# Fitting an antibody to the strands and helices of a RelE/ParE toxin

An exposed strand edge needs backbone hydrogen bonds, a hydrophobic patch needs side chains of matching shape, and a charged helix needs partners that compensate for the water they displace. This site poses all three problems at once. It belongs to a type II toxin-antitoxin system RelE/ParE family toxin from Myxococcia.

The target sequence, possibly one domain of the protein: MNPDAVEFTTSARVELDETLEYIAARNPDAATRLRVAIGATLATLAAPHPRVDGPTARLSTGIPCRQRFVHPVTLYYDRAPGLVLVLHVWHHAREPIAR

The starting binder, an antibody Fv: VH: QVQLVQSGAEVKKPGSSVKVSCKASGGTLNGGEIGWVRQAPGQGLEWVGSVFAFLGATNYARKFQGRVTITADKSSNIAYMELTSLRFEDTAVYYCARTRNGIDPETGELGGIAMDVWGQGTTVTVSS VL: QSALTQPPSASGSPGQSVTISCTGTYNDIGSGNYVSWYQQHAGKVPKLMIFEVSKRPSGVPDRFSGSKSGNTASLTVSGLQAEDEADYYCSSLNTKTFRFVFGGGTKLTVL

Binder residues carry HC for the heavy chain or LC for the light chain, and all others belong to the target. Numbering is sequential along each chain and follows no antibody scheme. All structures and outcomes are computed, and none is confirmed by experiment. Each design is built on the running best, initially the starting antibody.

## CDR-H3 between strand and helix

The first swap is HC p.Gly102Ile. The glycine hydrogen-bonds through its backbone to target Glu7, and its neighbours pair with the backbone of Val6 and Phe8. This variant of the binder is predicted to lose affinity, and it cannot be placed reliably on the target. A branched side chain may crowd the strand or restrict a backbone shape that glycine adopts easily.

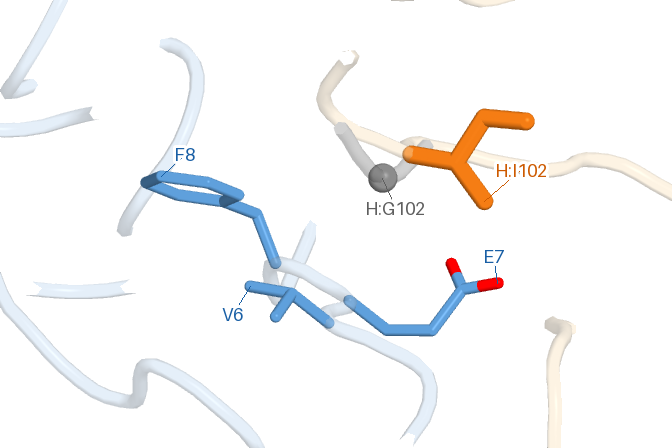
HC p.Gly102Ile, with the old residue in gray, the new side chain in orange and target Val6, Glu7 and Phe8 in blue. Here and below, any dashes link polar atoms that lie close in one sampled model; the text counts only contacts that most of the models share.

Further along the loop, HC p.Ile113Glu replaces an isoleucine that lies against target Arg13. The model reports greatly impaired binding, with no trustworthy arrangement of the complex. Glutamate looks like a natural partner for arginine, but arginine also offers a hydrocarbon stem. The swap probably gives up nonpolar contact and puts a charge where shedding water is costly.

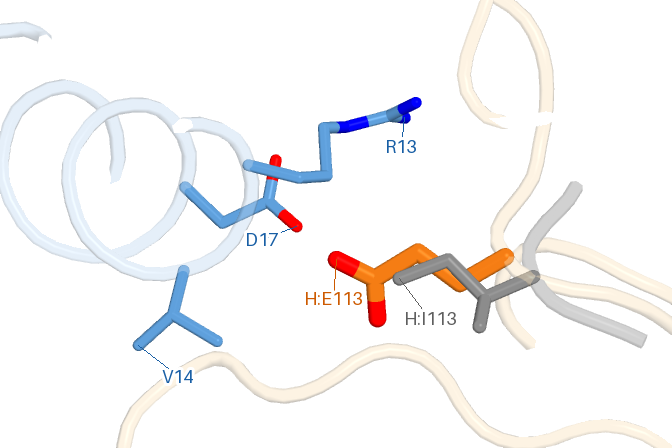
HC p.Ile113Glu beside target Arg13, Val14 and Asp17.

## CDR-H2 and the hydrophobic strand face

Next comes HC p.Gly31Val + HC p.Phe54Leu + LC p.Phe98Arg. HC Gly31, in CDR-H1, grazes target Glu7 and Leu83. HC Phe54 covers Ala80, Leu83 and Leu85, while LC Phe98, in CDR-L3, rests on Ser11 and Val14. If tested, this design is expected to come out behind the running best. Its contacts are uncertain. Losing both aromatic rings may reduce packing, but no single swap can be blamed.

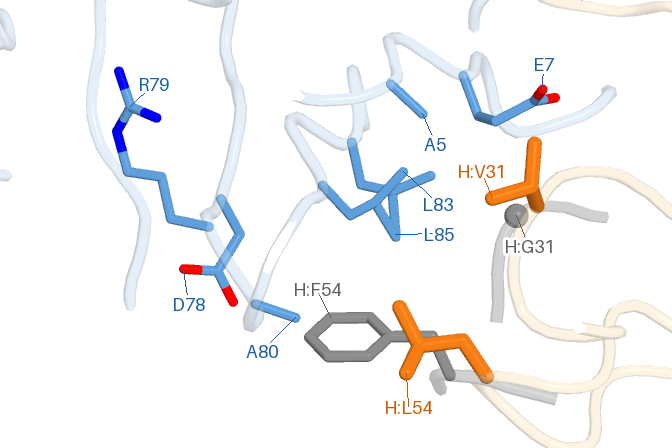
HC p.Gly31Val + HC p.Phe54Leu near target Glu7, Ala80, Leu83 and Leu85.

HC p.Leu55Phe enlarges a leucine that touches target Leu85 and Leu87. With this swap, the binder is predicted to bind less readily, and its position becomes unclear. Both side chains are hydrophobic, so shape is the likely difficulty: a rigid ring may not settle where leucine does.

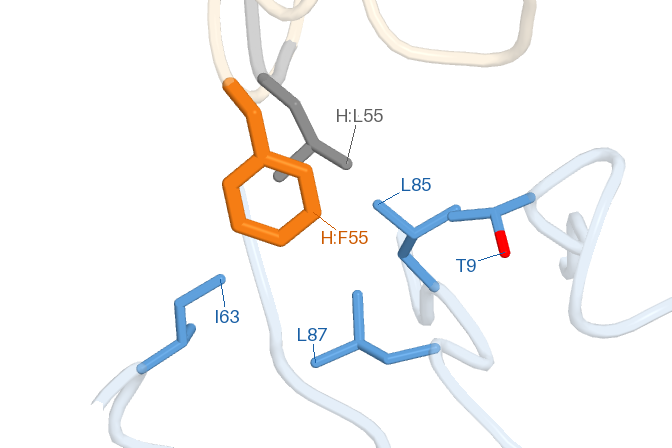
HC p.Leu55Phe with target Thr9, Ile63, Leu85 and Leu87.

HC p.Phe52Trp widens a ring that also meets target Leu85. The variant loses predicted affinity. There is no dependable structure to show why, although the larger indole may need more room than this position offers.

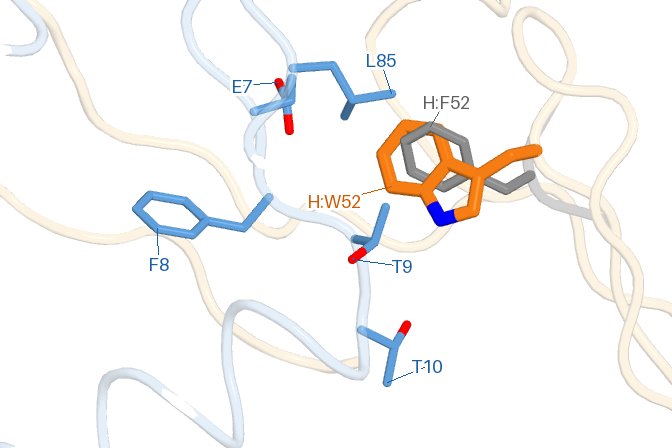
HC p.Phe52Trp with target Glu7, Phe8, Thr9, Thr10 and Leu85.

## Nonpolar contacts of CDR-H3 and CDR-L3

The next design is HC p.Arg100Pro + HC p.Leu110Gln + LC p.Phe98Tyr. HC Arg100 has no stable target partner, HC Leu110 nestles among target Phe8, Arg13, Leu16 and Arg35, and LC Phe98 touches Ser11 and Val14. Modelled binding is severely impaired, and no reliable complex emerges. Glutamine may be too polar for the leucine's surroundings, and proline may distort the loop, but the swaps cannot be separated.

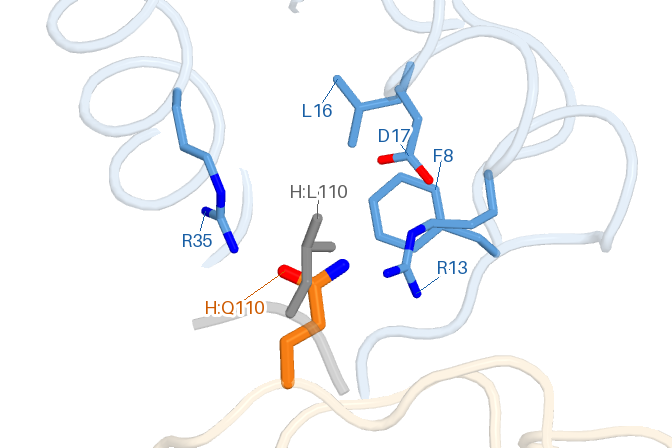
HC p.Leu110Gln, laid onto the earlier design's pose, among target Phe8, Arg13, Leu16, Asp17 and Arg35.

HC p.Ile103Val + HC p.Ile113Leu + LC p.Phe98Leu keeps each position hydrophobic. HC Ile103 pairs with the backbone of target Val6 and contacts Val6, Phe8 and Leu42. HC Ile113 meets Arg13, and LC Phe98 meets Ser11 and Val14. The combination is expected to fall behind the running best. Its placement is unresolved, so the cause stays open, but preserving hydrophobicity alone appears insufficient.

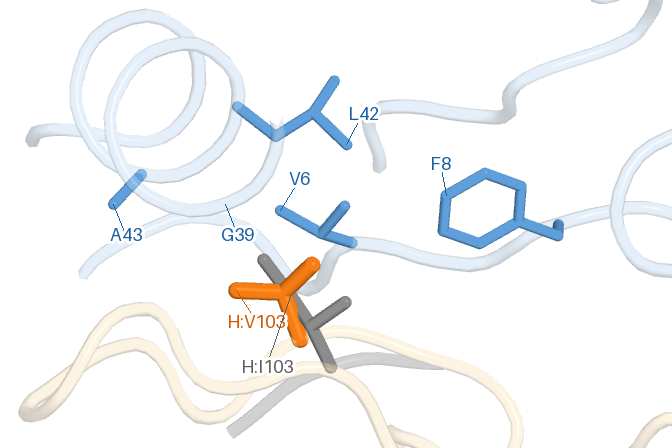
HC p.Ile103Val facing target Val6, Phe8, Gly39, Leu42 and Ala43.

## Where packing meets charge

HC p.Phe54Tyr adds a hydroxyl to the ring covering target Ala80, Leu83 and Leu85. The binder is now predicted to bind more readily, and this design becomes the running best. Tyrosine keeps those contacts and adds a hydrogen bond to target Asp78. The likely benefit is that it reaches a polar partner beside the patch without giving up packing.

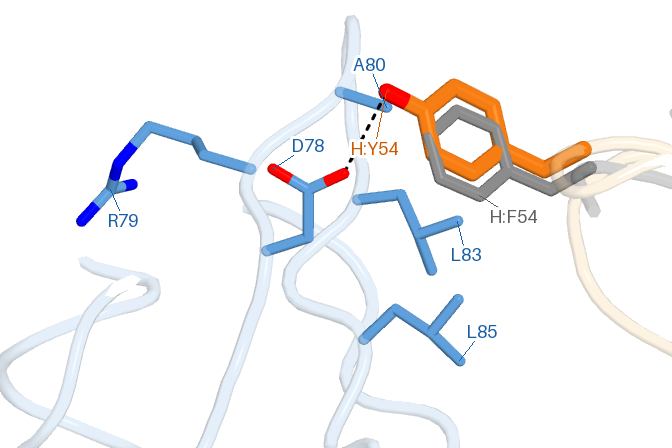
HC p.Phe54Tyr beside target Asp78, Ala80, Leu83 and Leu85.

With HC Tyr54 carried forward, the next design is HC p.Ile113Val + LC p.Glu52Asp + LC p.Leu93Ile. HC Ile113 leans on target Arg13, LC Glu52 in CDR-L2 forms a salt bridge with that arginine, and LC Leu93 in CDR-L3 touches Thr10. The variant loses affinity in the prediction. All these interactions survive, and LC Tyr34 gains packing against target Asp17, so the contacts do not explain the loss.

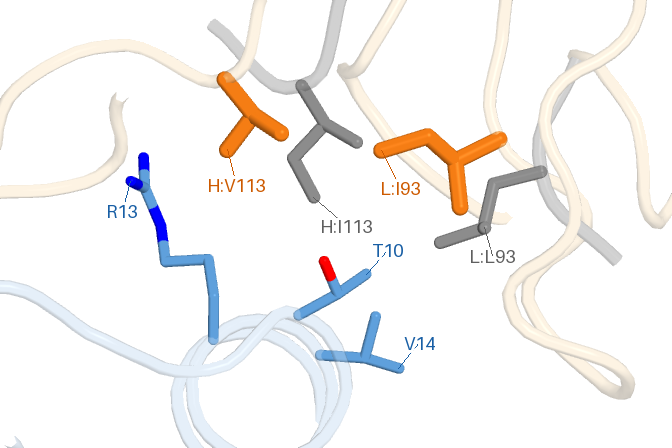
HC p.Ile113Val + LC p.Leu93Ile around target Thr10, Arg13 and Val14.

## The heavy-chain loops along the strands

HC p.Tyr54Lys + HC p.Ile103Phe + HC p.Ile113Thr spans CDR-H2 and CDR-H3. In the running best, the tyrosine bonds to target Asp78 and covers the adjacent patch, HC Ile103 pairs with and touches Val6, and HC Ile113 contacts Arg13. The model gives much weaker binding and no credible placement. Lost tyrosine contacts, crowding by phenylalanine and a more polar neighbour for Arg13 could each contribute.

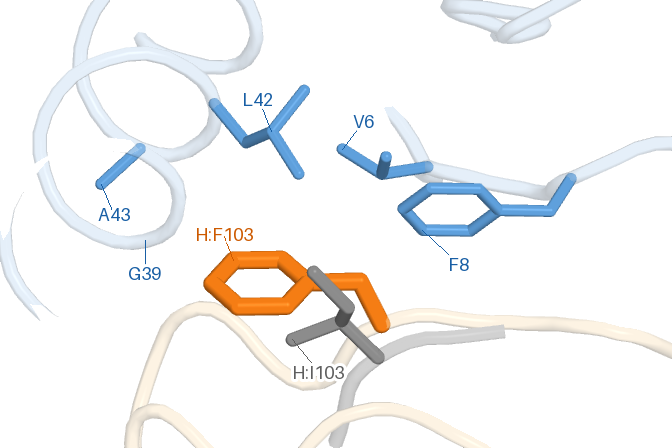
HC p.Ile103Phe facing target Val6, Phe8, Gly39, Leu42 and Ala43.

HC p.Phe52Leu removes a ring that rests on target Leu85. In a test, it is expected to come out about level with the running best, and it is not carried forward. Leucine contacts target Thr9 instead, perhaps offsetting the loss. Together with the tryptophan result, this suggests that the position tolerates a smaller hydrophobic residue better than a larger one.

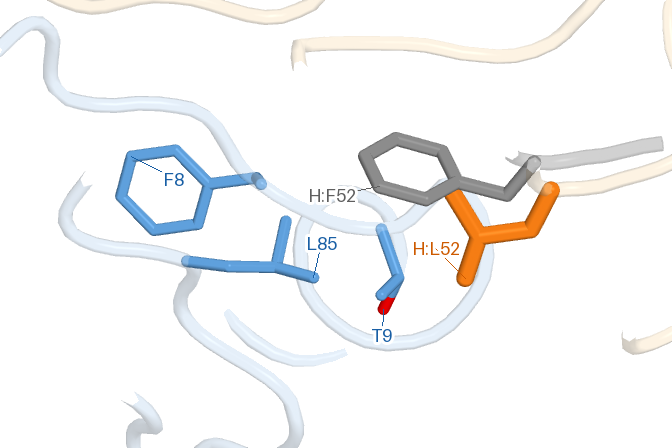
HC p.Phe52Leu with target Phe8, Thr9 and Leu85.

Next is HC p.Tyr54Ser + HC p.Arg100Tyr + HC p.Asn101Met. HC Tyr54 engages target Asp78 and the patch, while HC Arg100 only brushes Glu7. HC Asn101 pairs with the backbone of Phe8, lies against it, and hydrogen-bonds to Glu7 and Thr10. So altered, the binder is predicted to bind far less readily, and its contacts cannot be read reliably. Methionine cannot reproduce asparagine's side-chain hydrogen bonds, and serine covers little surface, though neither explanation is tested alone.

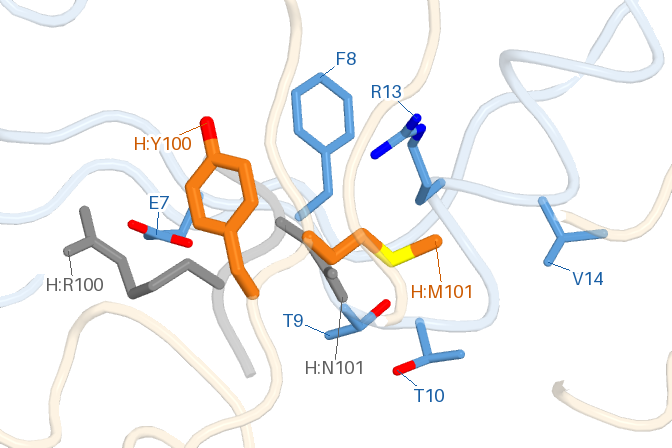
HC p.Arg100Tyr + HC p.Asn101Met, laid onto the earlier design's pose, near target Glu7, Phe8, Thr10 and Arg13.

HC p.Ile103Val + HC p.Pro105Val + HC p.Gly111Ile stays within CDR-H3. The isoleucine pairs with and touches target Val6, the proline makes no lasting contact, and the glycine backbone hydrogen-bonds to Arg13. This variant gains predicted affinity, and all three swaps enter the running best.

HC Val103 keeps the backbone pairing and contacts target Val6, Phe8 and Leu42. HC Val105 reaches Pro3 and Val6, and HC Ile111 retains the bond to Arg13. Elsewhere, LC Tyr34 gains packing against Asp17, while HC Gly102 loses its bond to Glu7. Broader nonpolar contact around Val6 plausibly helps, but the credit belongs to the set, especially as HC Val103 also appears in an earlier design that falls behind.

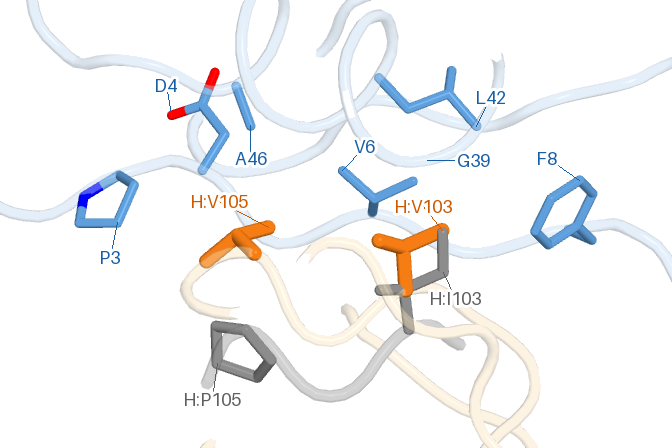
HC p.Ile103Val + HC p.Pro105Val near target Pro3, Val6, Phe8 and Leu42.

HC p.Tyr54Trp enlarges the ring over target Ala80, Leu83 and Leu85, whose bond to Asp78 is absent from the current model. Computed binding is essentially unaltered, so tyrosine stays. Tryptophan hydrogen-bonds to Asp78 and contacts Ala80 and Pro81 but leaves the leucines, which looks like a roughly even trade.

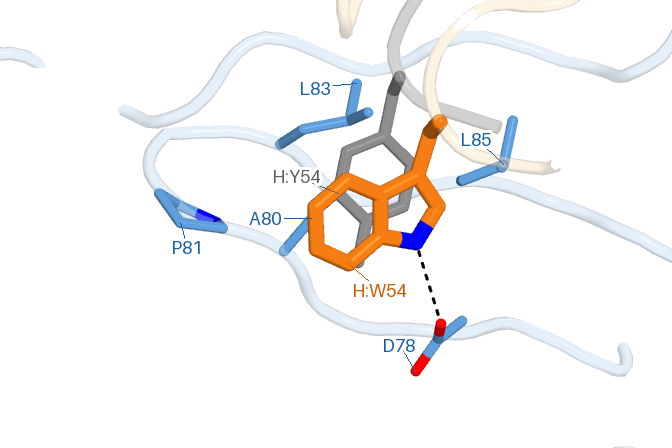
HC p.Tyr54Trp with target Asp78, Ala80, Pro81, Leu83 and Leu85.

## The light chain along the helix

LC p.Gly32Leu adds a side chain in CDR-L1, where glycine has no consistent contact with the target. If tested, it is expected to come out ahead of the running best, and it is carried forward. Leucine lies against target Asp17, Glu18 and Glu21, while HC Leu110 loses contact with Arg13. Even acidic side chains have methylene groups, and covering these probably extends the interface along the helix.

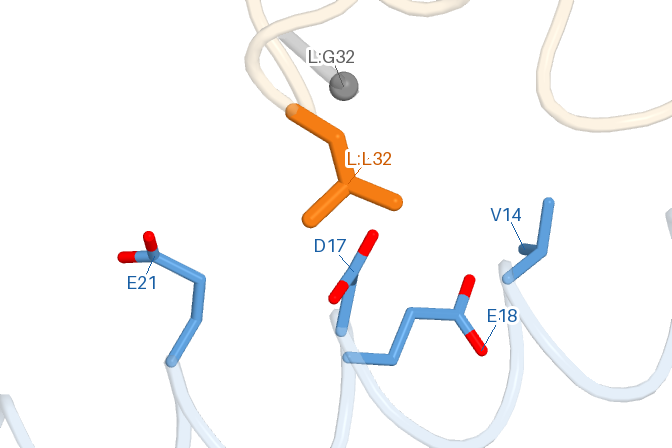
LC p.Gly32Leu beside target Val14, Asp17, Glu18 and Glu21.

LC p.Phe98Leu, now on its own, replaces the ring touching target Thr10, Ser11 and Val14. The binder is predicted to bind about as before, and phenylalanine is retained. Leucine reaches the same residues, suggesting that nonpolar coverage is enough here without an aromatic ring.

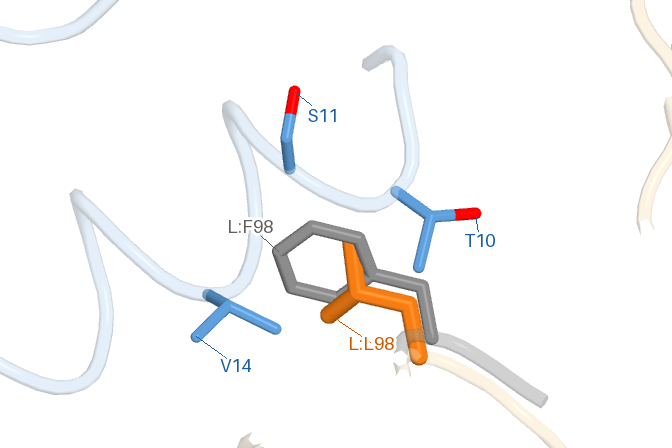
LC p.Phe98Leu with target Thr10, Ser11 and Val14.

## The interface as a whole

The overall best design is HC p.Phe54Tyr + HC p.Ile103Val + HC p.Pro105Val + HC p.Gly111Ile + LC p.Gly32Leu. It is predicted to bind far better than the starting antibody, and its interface is modelled with confidence.

Its sequence: VH: QVQLVQSGAEVKKPGSSVKVSCKASGGTLNGGEIGWVRQAPGQGLEWVGSVFAYLGATNYARKFQGRVTITADKSSNIAYMELTSLRFEDTAVYYCARTRNGVDVETGELIGIAMDVWGQGTTVTVSS VL: QSALTQPPSASGSPGQSVTISCTGTYNDIGSLNYVSWYQQHAGKVPKLMIFEVSKRPSGVPDRFSGSKSGNTASLTVSGLQAEDEADYYCSSLNTKTFRFVFGGGTKLTVL

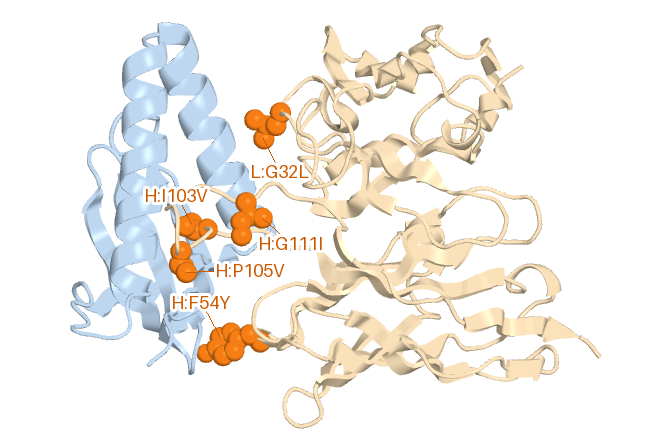
The whole final complex, with the target in pale blue, the binder in pale orange and side chains that differ from the start as orange spheres.

The predictions favor a binder whose CDR-H3 pairs with the target strand at Val6 and Phe8, here through HC Val103 and HC Asn101. Aliphatic side chains surround that pairing, with HC Val105 against Pro3 and Val6, and HC Leu110 against Phe8, Leu16 and Arg35. HC position 102 does better as glycine than as isoleucine. Target Arg13 takes a backbone hydrogen bond from HC Ile111 and nonpolar contact from HC Ile113, and in the final model HC Arg100 forms a salt bridge with Glu7.

On the strand face, the predictions favor an aromatic residue at HC position 54 that can donate a hydrogen bond to target Asp78, with phenylalanine or leucine at HC 52 and leucine at HC 55. Along the helix, they favor leucine at LC 32 and accept phenylalanine or leucine at LC 98, while LC Tyr34 bonds to target Asp17.

The clearest things to avoid are larger side chains at HC 52, 55 and 102, and a negative charge at HC 113. Replacing HC Asn101, making HC Leu110 polar or removing the ring at HC 54 also looks risky, although that evidence comes only from combined swaps.